# A nanobody against a strand and helix of a bacterial ATP-binding protein

An isoleucine near the N terminus distinguished this site on the target, a bacterial ATP-binding protein. It lay in a strand beside a helix, and three hydrophobic side chains of the starting nanobody gathered around it.

Target sequence: MNGGKISFEFRSSLSELDKLHQNLEELGKSLGMSKKTIFQINLAIEEVLSNIILYGYTDKAEHWIKITIWDQNRTLNIRIEDDGIPFNPVEAKVPDLECSLEERQIGGLGCHIMKSLMDDIVYKRLGNKNVLTMKKTIEDT

Starting nanobody: DVQLQASGGGSVQAGGSLRLSCVASQNIENFYSMGWYRQVPGSQRERVALIFKEFLLYAGSVEGRFTISRDNAKNSIYLQMNNLKPEDSAVYYCRAANKDDYWGQGTQVTVSS

The two are predicted to dock like this:
């Protein structure tokens, strides 16, 4: 059924992001993605992870974030799991395009940008975990 | 410059097996990915199996039937193809990637019913 999944686990620290970006670049090239598509995926993942790392925890304990990636029918699936506070980026900060510029600048442009970059985004809270799944169509090169 | 030499193709009846080999001209540990693609005339190349670092990835159409592996000492990757079907007939190409992308010449696989 599935072609296999790639998993990365890392601490909830901004210092981990550089290694992740390198792995995503290499994976994207291996899957035949364009440079534009790789950049869009990296940007979307960074927005999600930065929010988890900066705002997802109220303590100073070490927490782990898991990213699972798989290719199915020329669609890249990216699942991000964290044990932070409940936060649904699809609903909680959806910008209203008719909102004032002030509201857009303050509240949620990162989530709006992330949603504009991905073909589909689904959020679930399962027990003590946030589970966010994003999908991006792989264009032929 | 990197050279990839694919071999092991041939003709086989449906249900049969073949093992493809791809030998690289340099240390394959220098690549973050290596894999097999196939192409039927008039169609685009499709990814069949991929080694990305420690991960193995397969196309859904070959999962459970094909196994990709590597031997670092021989600078080689392999594709064991079992339970072959006529729709597996194609030219099979090996590929290796680091900063650059390298392709082998290809080896023909023909599966008759």
């Amino acid at each position: 059924m599935n072609g296999g999944k790639i998993s990365f686990e890392f601490r909830s620290s901004l210092s981990e992001l550089d290694k992740l970006h390198q792995n995503l670049e290499e994976l994207g090239k291996s899957l035949g993605m364009s440079k534009k598509t790789i950049f869009q995926i990296n940007l979307a993942i960074e927005e999600v992870l930065s929010n988890i790392i900066l705002y997802g925890y109220t303590d100073k304990a070490e927490h782990w974030i898991k990213i699972t990636i798989w290719d199915q029918n020329r669609t890249l699936n990216i699942r991000i799991e964290d044990d932070g506070i409940p936060f649904n980026p699809v609903e909680a900060k959806v910008p209203d395009l008719e909102c004032s510029l002030e509201e857009r600048q303050i509240g949620g442009l990162g989530c709006h940008i992330m949603k504009s970059l991905m073909d589909d985004i689904v959020y679930k809270r399962l027990g003590n975990k946030n589970v966010l799944t994003m999908k991006k169509t792989i264009e032929d090169t | 410059d990197v050279q990839l030499q694919a071999s092991g193709g041939g003709s086989v009846q449906a249900g049969g097996s073949l093992r493809l080999s791809c030998v690289a001209s340099q240390n394959i540990e220098n690549f973050y990915s290596m894999g097999w693609y196939r192409q039927v005339p008039g169609s685009q190349r499709e990814r069949v199996a991929l080694i990305f670092k420690e991960f193995l990835l397969y196309a859904g159409s070959v999962e459970g039937r094909f196994t990709i592996s590597r031997d670092n000492a021989k600078n080689s990757i392999y594709l064991q193809m079992n339970n072959l079907k006529p729709e597996d007939s194609a030219v099979y190409y090996c590929r290796a990637a680091n900063k650059d992308d390298y392709w082998g010449q290809g080896t023909q696989v023909t599966v008759s019913s």

The binder's CDR2 placed Phe52, Phe55 and Leu57 against that residue, Ile6. Along the target helix, Glu26 met binder Tyr32 and Lys53, while Ser30 hydrogen-bonded to binder Ser33. Numbering runs sequentially along each chain, without an antibody scheme.

All structures and binding effects here were estimated by computation and would have to be confirmed by experiment. Each trial altered the best design so far, called the template.

## The CDR1 and CDR2 face

Trial 1, Tyr32Lys/Phe52Leu/Leu57Thr, was predicted to be severely damaging. In the template, Tyr32 rested on target Glu26, Phe52 spanned target Ile6, Glu26 and Leu27, and Leu57 covered target Gly4 and Ile6. The variant could not be placed reliably, perhaps because so much nonpolar surface was removed at once.

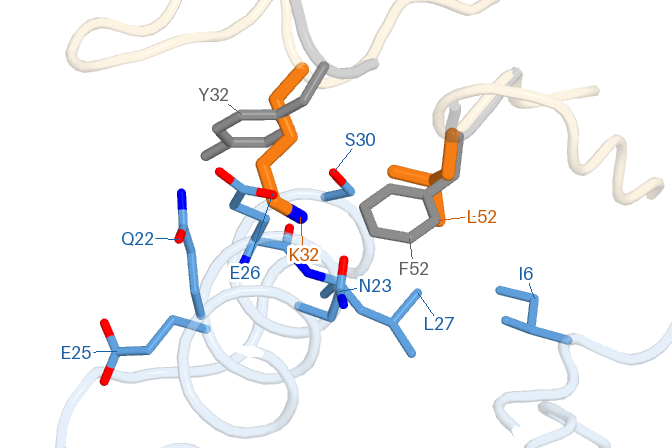
Phe52Leu and Tyr32Lys overlaid on the template pose, with old side chains in gray, new ones in orange and target residues, including Ile6, Glu26 and Leu27, in blue. Throughout, dashed lines are the polar contacts of just the one model drawn; the text follows the consensus of the predictions, so the two can differ.

Tyr32Trp/Ser33Lys/Phe55Ala, in trial 2, was also predicted to be very damaging. It enlarged two CDR1 residues facing the helix, replacing the hydroxyl that bonded to target Ser30, and took a ring away from target Ile6. No dependable binding arrangement emerged to show which change mattered.

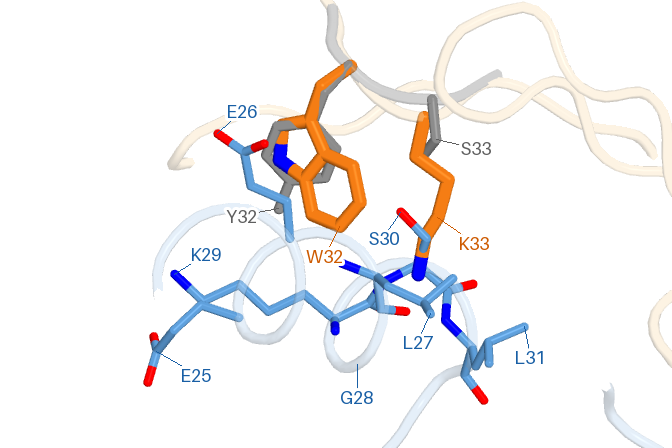
Tyr32Trp and Ser33Lys overlaid on the template pose beside target Glu26, Lys29 and Ser30.

In trial 3, Tyr32Asp/Phe55His/Tyr58Val was computed to be strongly damaging. Binder Tyr58 had only grazed target Gly3, whereas the other two rings lay against Glu26 and Ile6. An aspartate near Glu26 may have been repelled, but the variant's position was too uncertain to tell.

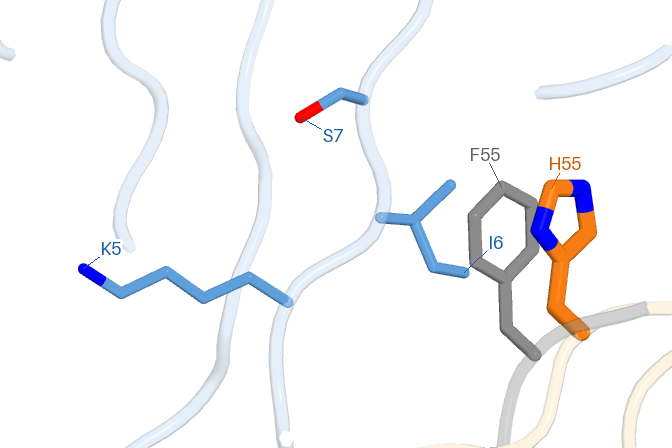
Phe55His beside target Lys5, Ile6 and Ser7.

Trial 4 combined Ser33Thr/Phe52Tyr/Leu57Phe, with a highly damaging predicted effect. Each change added bulk at an existing contact: a methyl near target Ser30, a hydroxyl near Leu27 and a ring near Gly4. The model found no convincing fit, which suggested limited room at one or more of these places.

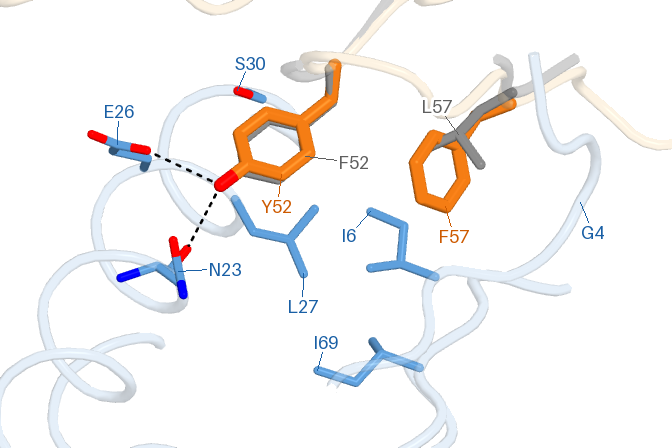
Phe52Tyr and Leu57Phe among target Gly4, Ile6, Glu26 and Leu27.

## CDR3 at the periphery

Asn98Gly, in trial 5, was predicted to be advantageous and entered the template. Neither residue at this CDR3 position touched the target consistently, so contacts did not explain the gain. Glycine allows unusual backbone angles and may have eased the loop's conformation.

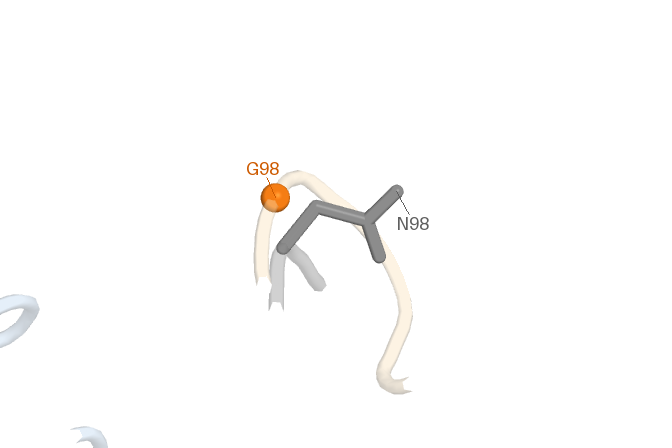
Asn98Gly, with no target residue near enough to be drawn.

## Side chains facing the strand and helix

Trial 6 made the single change Leu57Val, which was predicted to be severely damaging. Leucine had reached both Gly4 and Ile6 of the target, while valine reached only Ile6. Both are hydrophobic, so the likely shortcoming was valine's shorter reach or its branching close to the backbone.

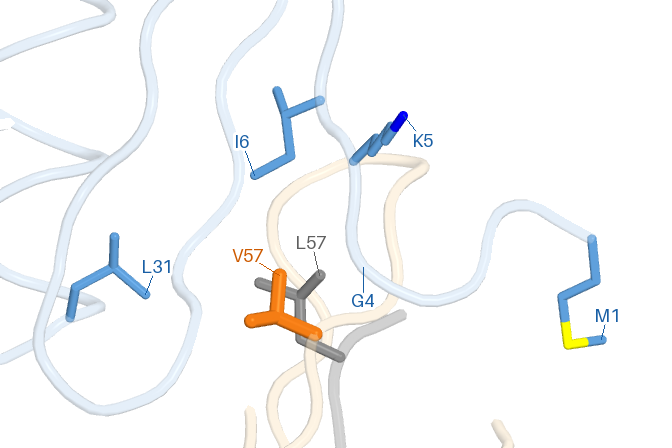
Leu57Val near target Gly4, Ile6 and Leu31.

For Tyr32Gly, in trial 7, the predicted effect was very damaging. The tyrosine had lain against target Glu26, and without it the binder had no well-defined placement. A ring can cover the methylene groups of a glutamate, and glycine probably gave up that cover while also loosening CDR1.

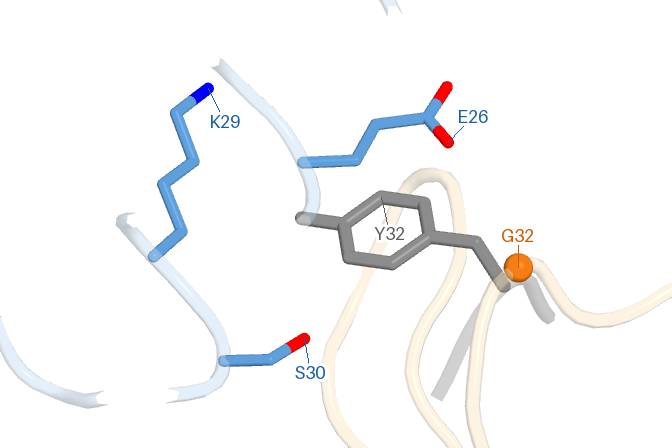
Tyr32Gly opposite target Glu26, Lys29 and Ser30.

Arg95Asp, in trial 8, was predicted to be tolerated, with little net difference, and was not carried forward. The CDR3 arginine had donated a hydrogen bond to the backbone of target Lys29, whereas aspartate made no lasting contact. Elsewhere, binder Asp101 gained a salt bridge to Lys29, and binder Arg47 lost its packing against target Leu31. The new ion pair may have offset the losses.

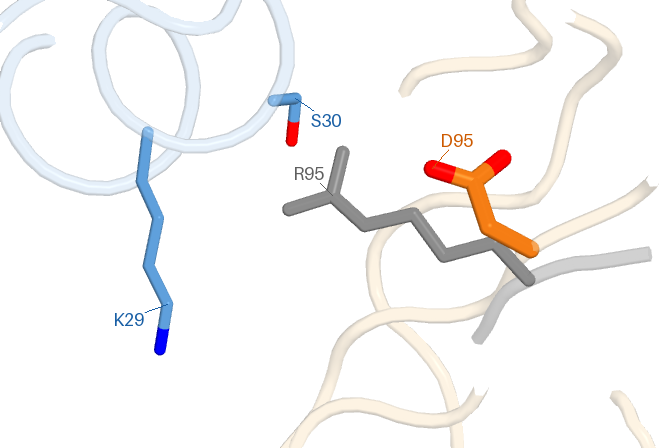
Arg95Asp beside target Lys29 and Ser30.

Trial 9 introduced Phe52Lys and was predicted to be strongly damaging. The phenyl ring had linked Ile6 on the target strand with Glu26 and Leu27 on the helix, and the lysine variant yielded no reliable complex. Despite the nearby glutamate, a flexible, charged side chain was probably a poor match for a patch lined by isoleucine and leucine.

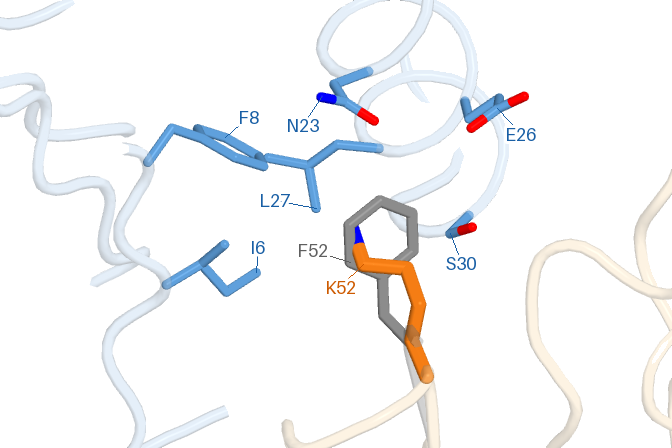
Phe52Lys overlaid on the template pose among target Ile6, Phe8, Glu26 and Leu27.

## The strand backbone

Phe55Gln, in trial 10, was predicted to be advantageous and was carried forward. Like phenylalanine, glutamine lay against target Ile6, but it also touched Ser7 and hydrogen-bonded to its backbone. Binder Tyr58 gained a main-chain hydrogen bond with target Gly3 as well. A strand edge offers unpaired peptide groups, and the amide plausibly helped by satisfying one while the side chain preserved the packing.

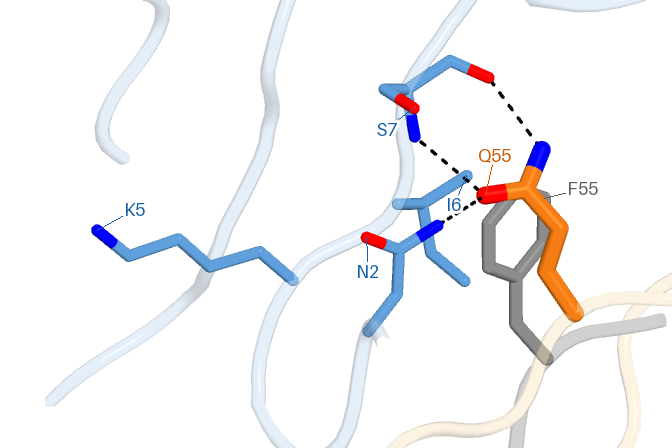
Phe55Gln alongside target Lys5, Ile6 and Ser7.

## The helix and its C-terminal end

In trial 11, Ser33Thr/Leu50Asn/Arg95Gln was predicted to be highly damaging. All three original residues had met target Ser30: Ser33 by a hydrogen bond, Leu50 by packing, and Arg95 by bonding to its backbone and that of Lys29. The variant's placement was unresolved. Since losing Arg95 had been tolerated earlier, suspicion fell more on the other two changes, although neither was isolated.

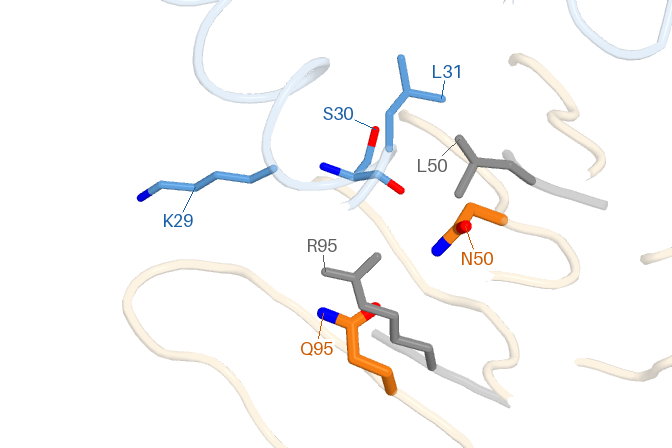
Leu50Asn and Arg95Gln near target Lys29, Ser30 and Leu31.

The prediction for trial 12, Tyr32Asp/Ser33Tyr/Phe52Trp, was a severely damaging effect. Binder Phe52 by then touched target Phe8 along with its earlier partners. The changes enlarged that ring, replaced the small partner of target Ser30 with another ring, and set an acid near target Glu26. Crowding and repulsion were both possible, but no trustworthy structure was obtained to separate them.

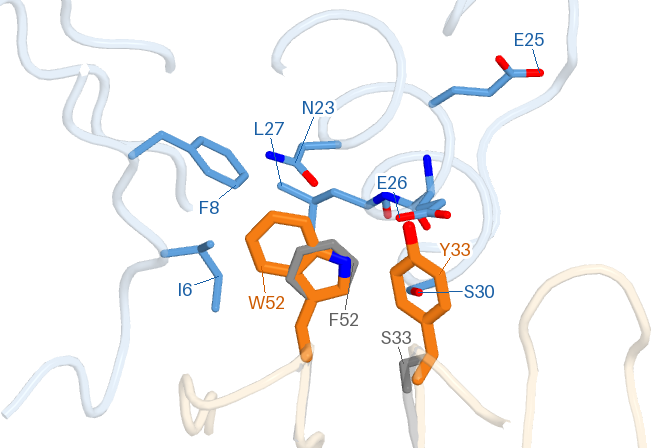
Phe52Trp and Ser33Tyr overlaid on the template pose near target Ile6, Phe8, Leu27 and Ser30.

Trial 13, Glu54Arg/Leu57Met/Ala97Leu, was predicted to be advantageous and became the template. Leu57 had been touching target Gly4 and Lys5, whereas methionine reached Gly4, Ile6 and Leu31. In CDR3, Leu97 settled against target Lys29 and Ser30, where alanine had made no stable contact. Position 54 had no regular partner before or after.

Meanwhile, binder Arg47 lost its hydrogen bond and packing with target Leu31, and binder Leu50 drew back from Ser30. The added nonpolar contacts may have outweighed these losses, but no single change could be credited.

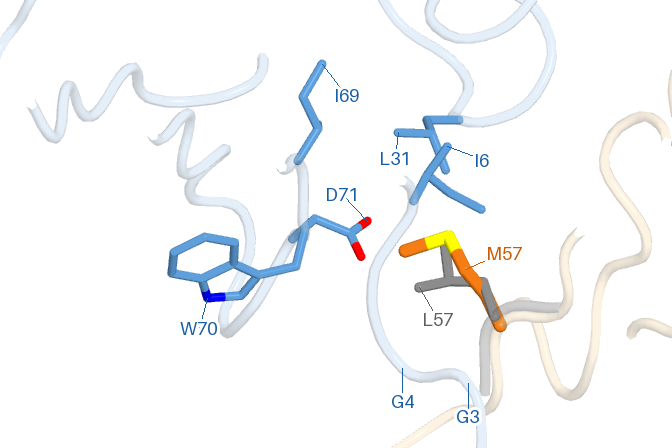
Leu57Met among target Gly4, Ile6 and Leu31.

Leu50Ile, in trial 14, was predicted to be damaging. Both isomers only brushed target Ser30 and Leu31, and binder Arg47 even recovered its packing on Leu31. The contacts therefore left the setback unexplained.

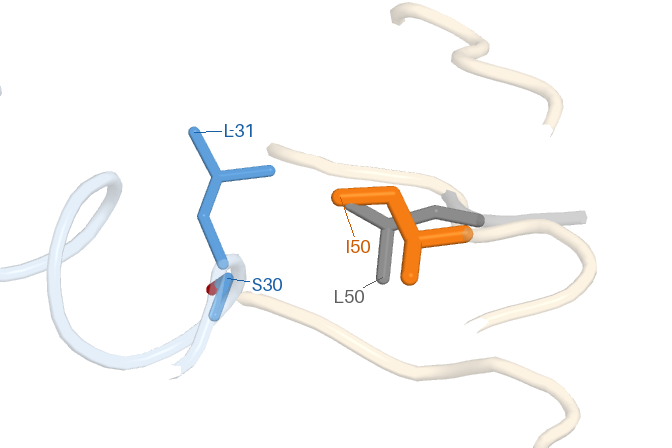
Leu50Ile beside target Ser30 and Leu31.

## The hydrophobic patch and its rim

In trial 15, Phe52Trp was computed to be strongly damaging. Tryptophan kept the contacts with target Ile6, Phe8 and Leu27 but exchanged Glu26 for Asn23. Binder Arg47 and Leu50 also regained their contacts at the helix end. Those gains evidently did not compensate, and the larger indole may have matched the space between strand and helix less well than a phenyl ring.

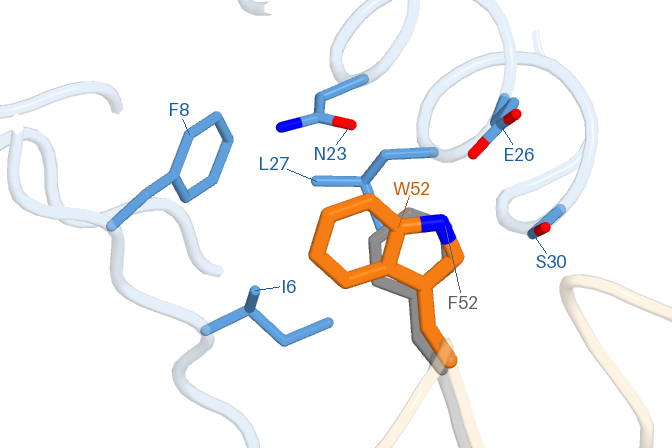
Phe52Trp among target Ile6, Phe8, Asn23, Glu26 and Leu27.

Gln55Pro/Leu56Ile/Leu97Phe, in trial 16, was predicted to be very damaging. Proline could not reproduce the glutamine side chain's bond to the backbone of target Ser7 and might have distorted CDR2. Leu56 had only skimmed target Gly3, Lys5 and Ile6, while Leu97 had rested on Lys29 and Ser30. With three changes and no credible bound arrangement, the cause remained open.

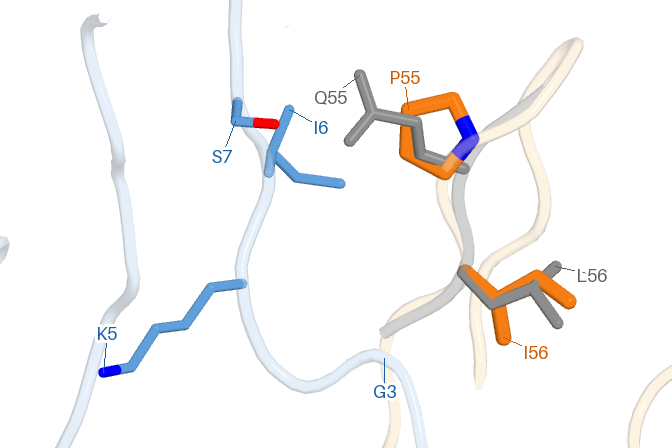
Gln55Pro and Leu56Ile overlaid on the template pose beside target Gly3, Lys5, Ile6 and Ser7.

## The interface as a whole

The best design was the template from trial 13, carrying Glu54Arg/Phe55Gln/Leu57Met/Ala97Leu/Asn98Gly. It was predicted to be far better than the starting nanobody, although its interface was modelled with only moderate confidence.

Final nanobody: DVQLQASGGGSVQAGGSLRLSCVASQNIENFYSMGWYRQVPGSQRERVALIFKRQLMYAGSVEGRFTISRDNAKNSIYLQMNNLKPEDSAVYYCRALGKDDYWGQGTQVTVSS

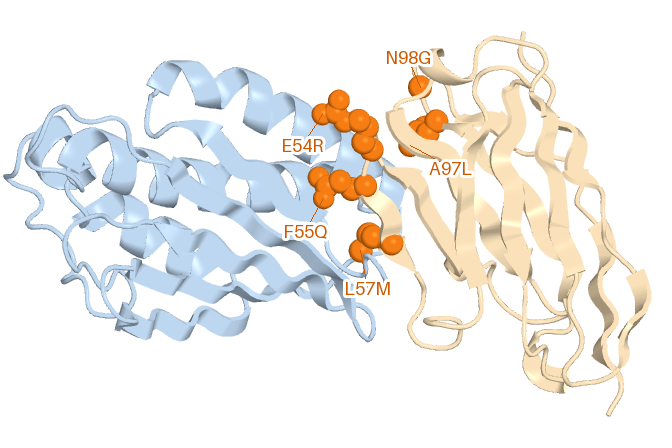
The final complex, with the target in pale blue, the binder in pale orange and side chains differing from the start as orange spheres.

The predictions favored a binder that bridged the target's strand and helix with closely sized side chains. Phe52 lay at the center, against target Ile6, Phe8, Glu26 and Leu27, with aromatic Tyr32 also covering Glu26. Along the strand, they favored a glutamine at 55 that could both pack and bond to the backbone. The best design also had a long, flexible hydrophobic residue at 57 and a leucine at 97, which arrived together with Arg54, and a glycine at 98.

Polar contacts surrounded this core. Binder Lys53 engaged target Asn23 and Glu26, binder Arg47 paired with target Asp71, and binder Ser33, Tyr37 and the replaceable Arg95 hydrogen-bonded to target Ser30. The predictions argued against lysine or tryptophan at 52, removing the side chain at 32, and the β-branched residues valine at 57 and isoleucine at 50. Larger residues at 33 and proline at 55 also looked unfavorable, though they were seen only in combination with other changes.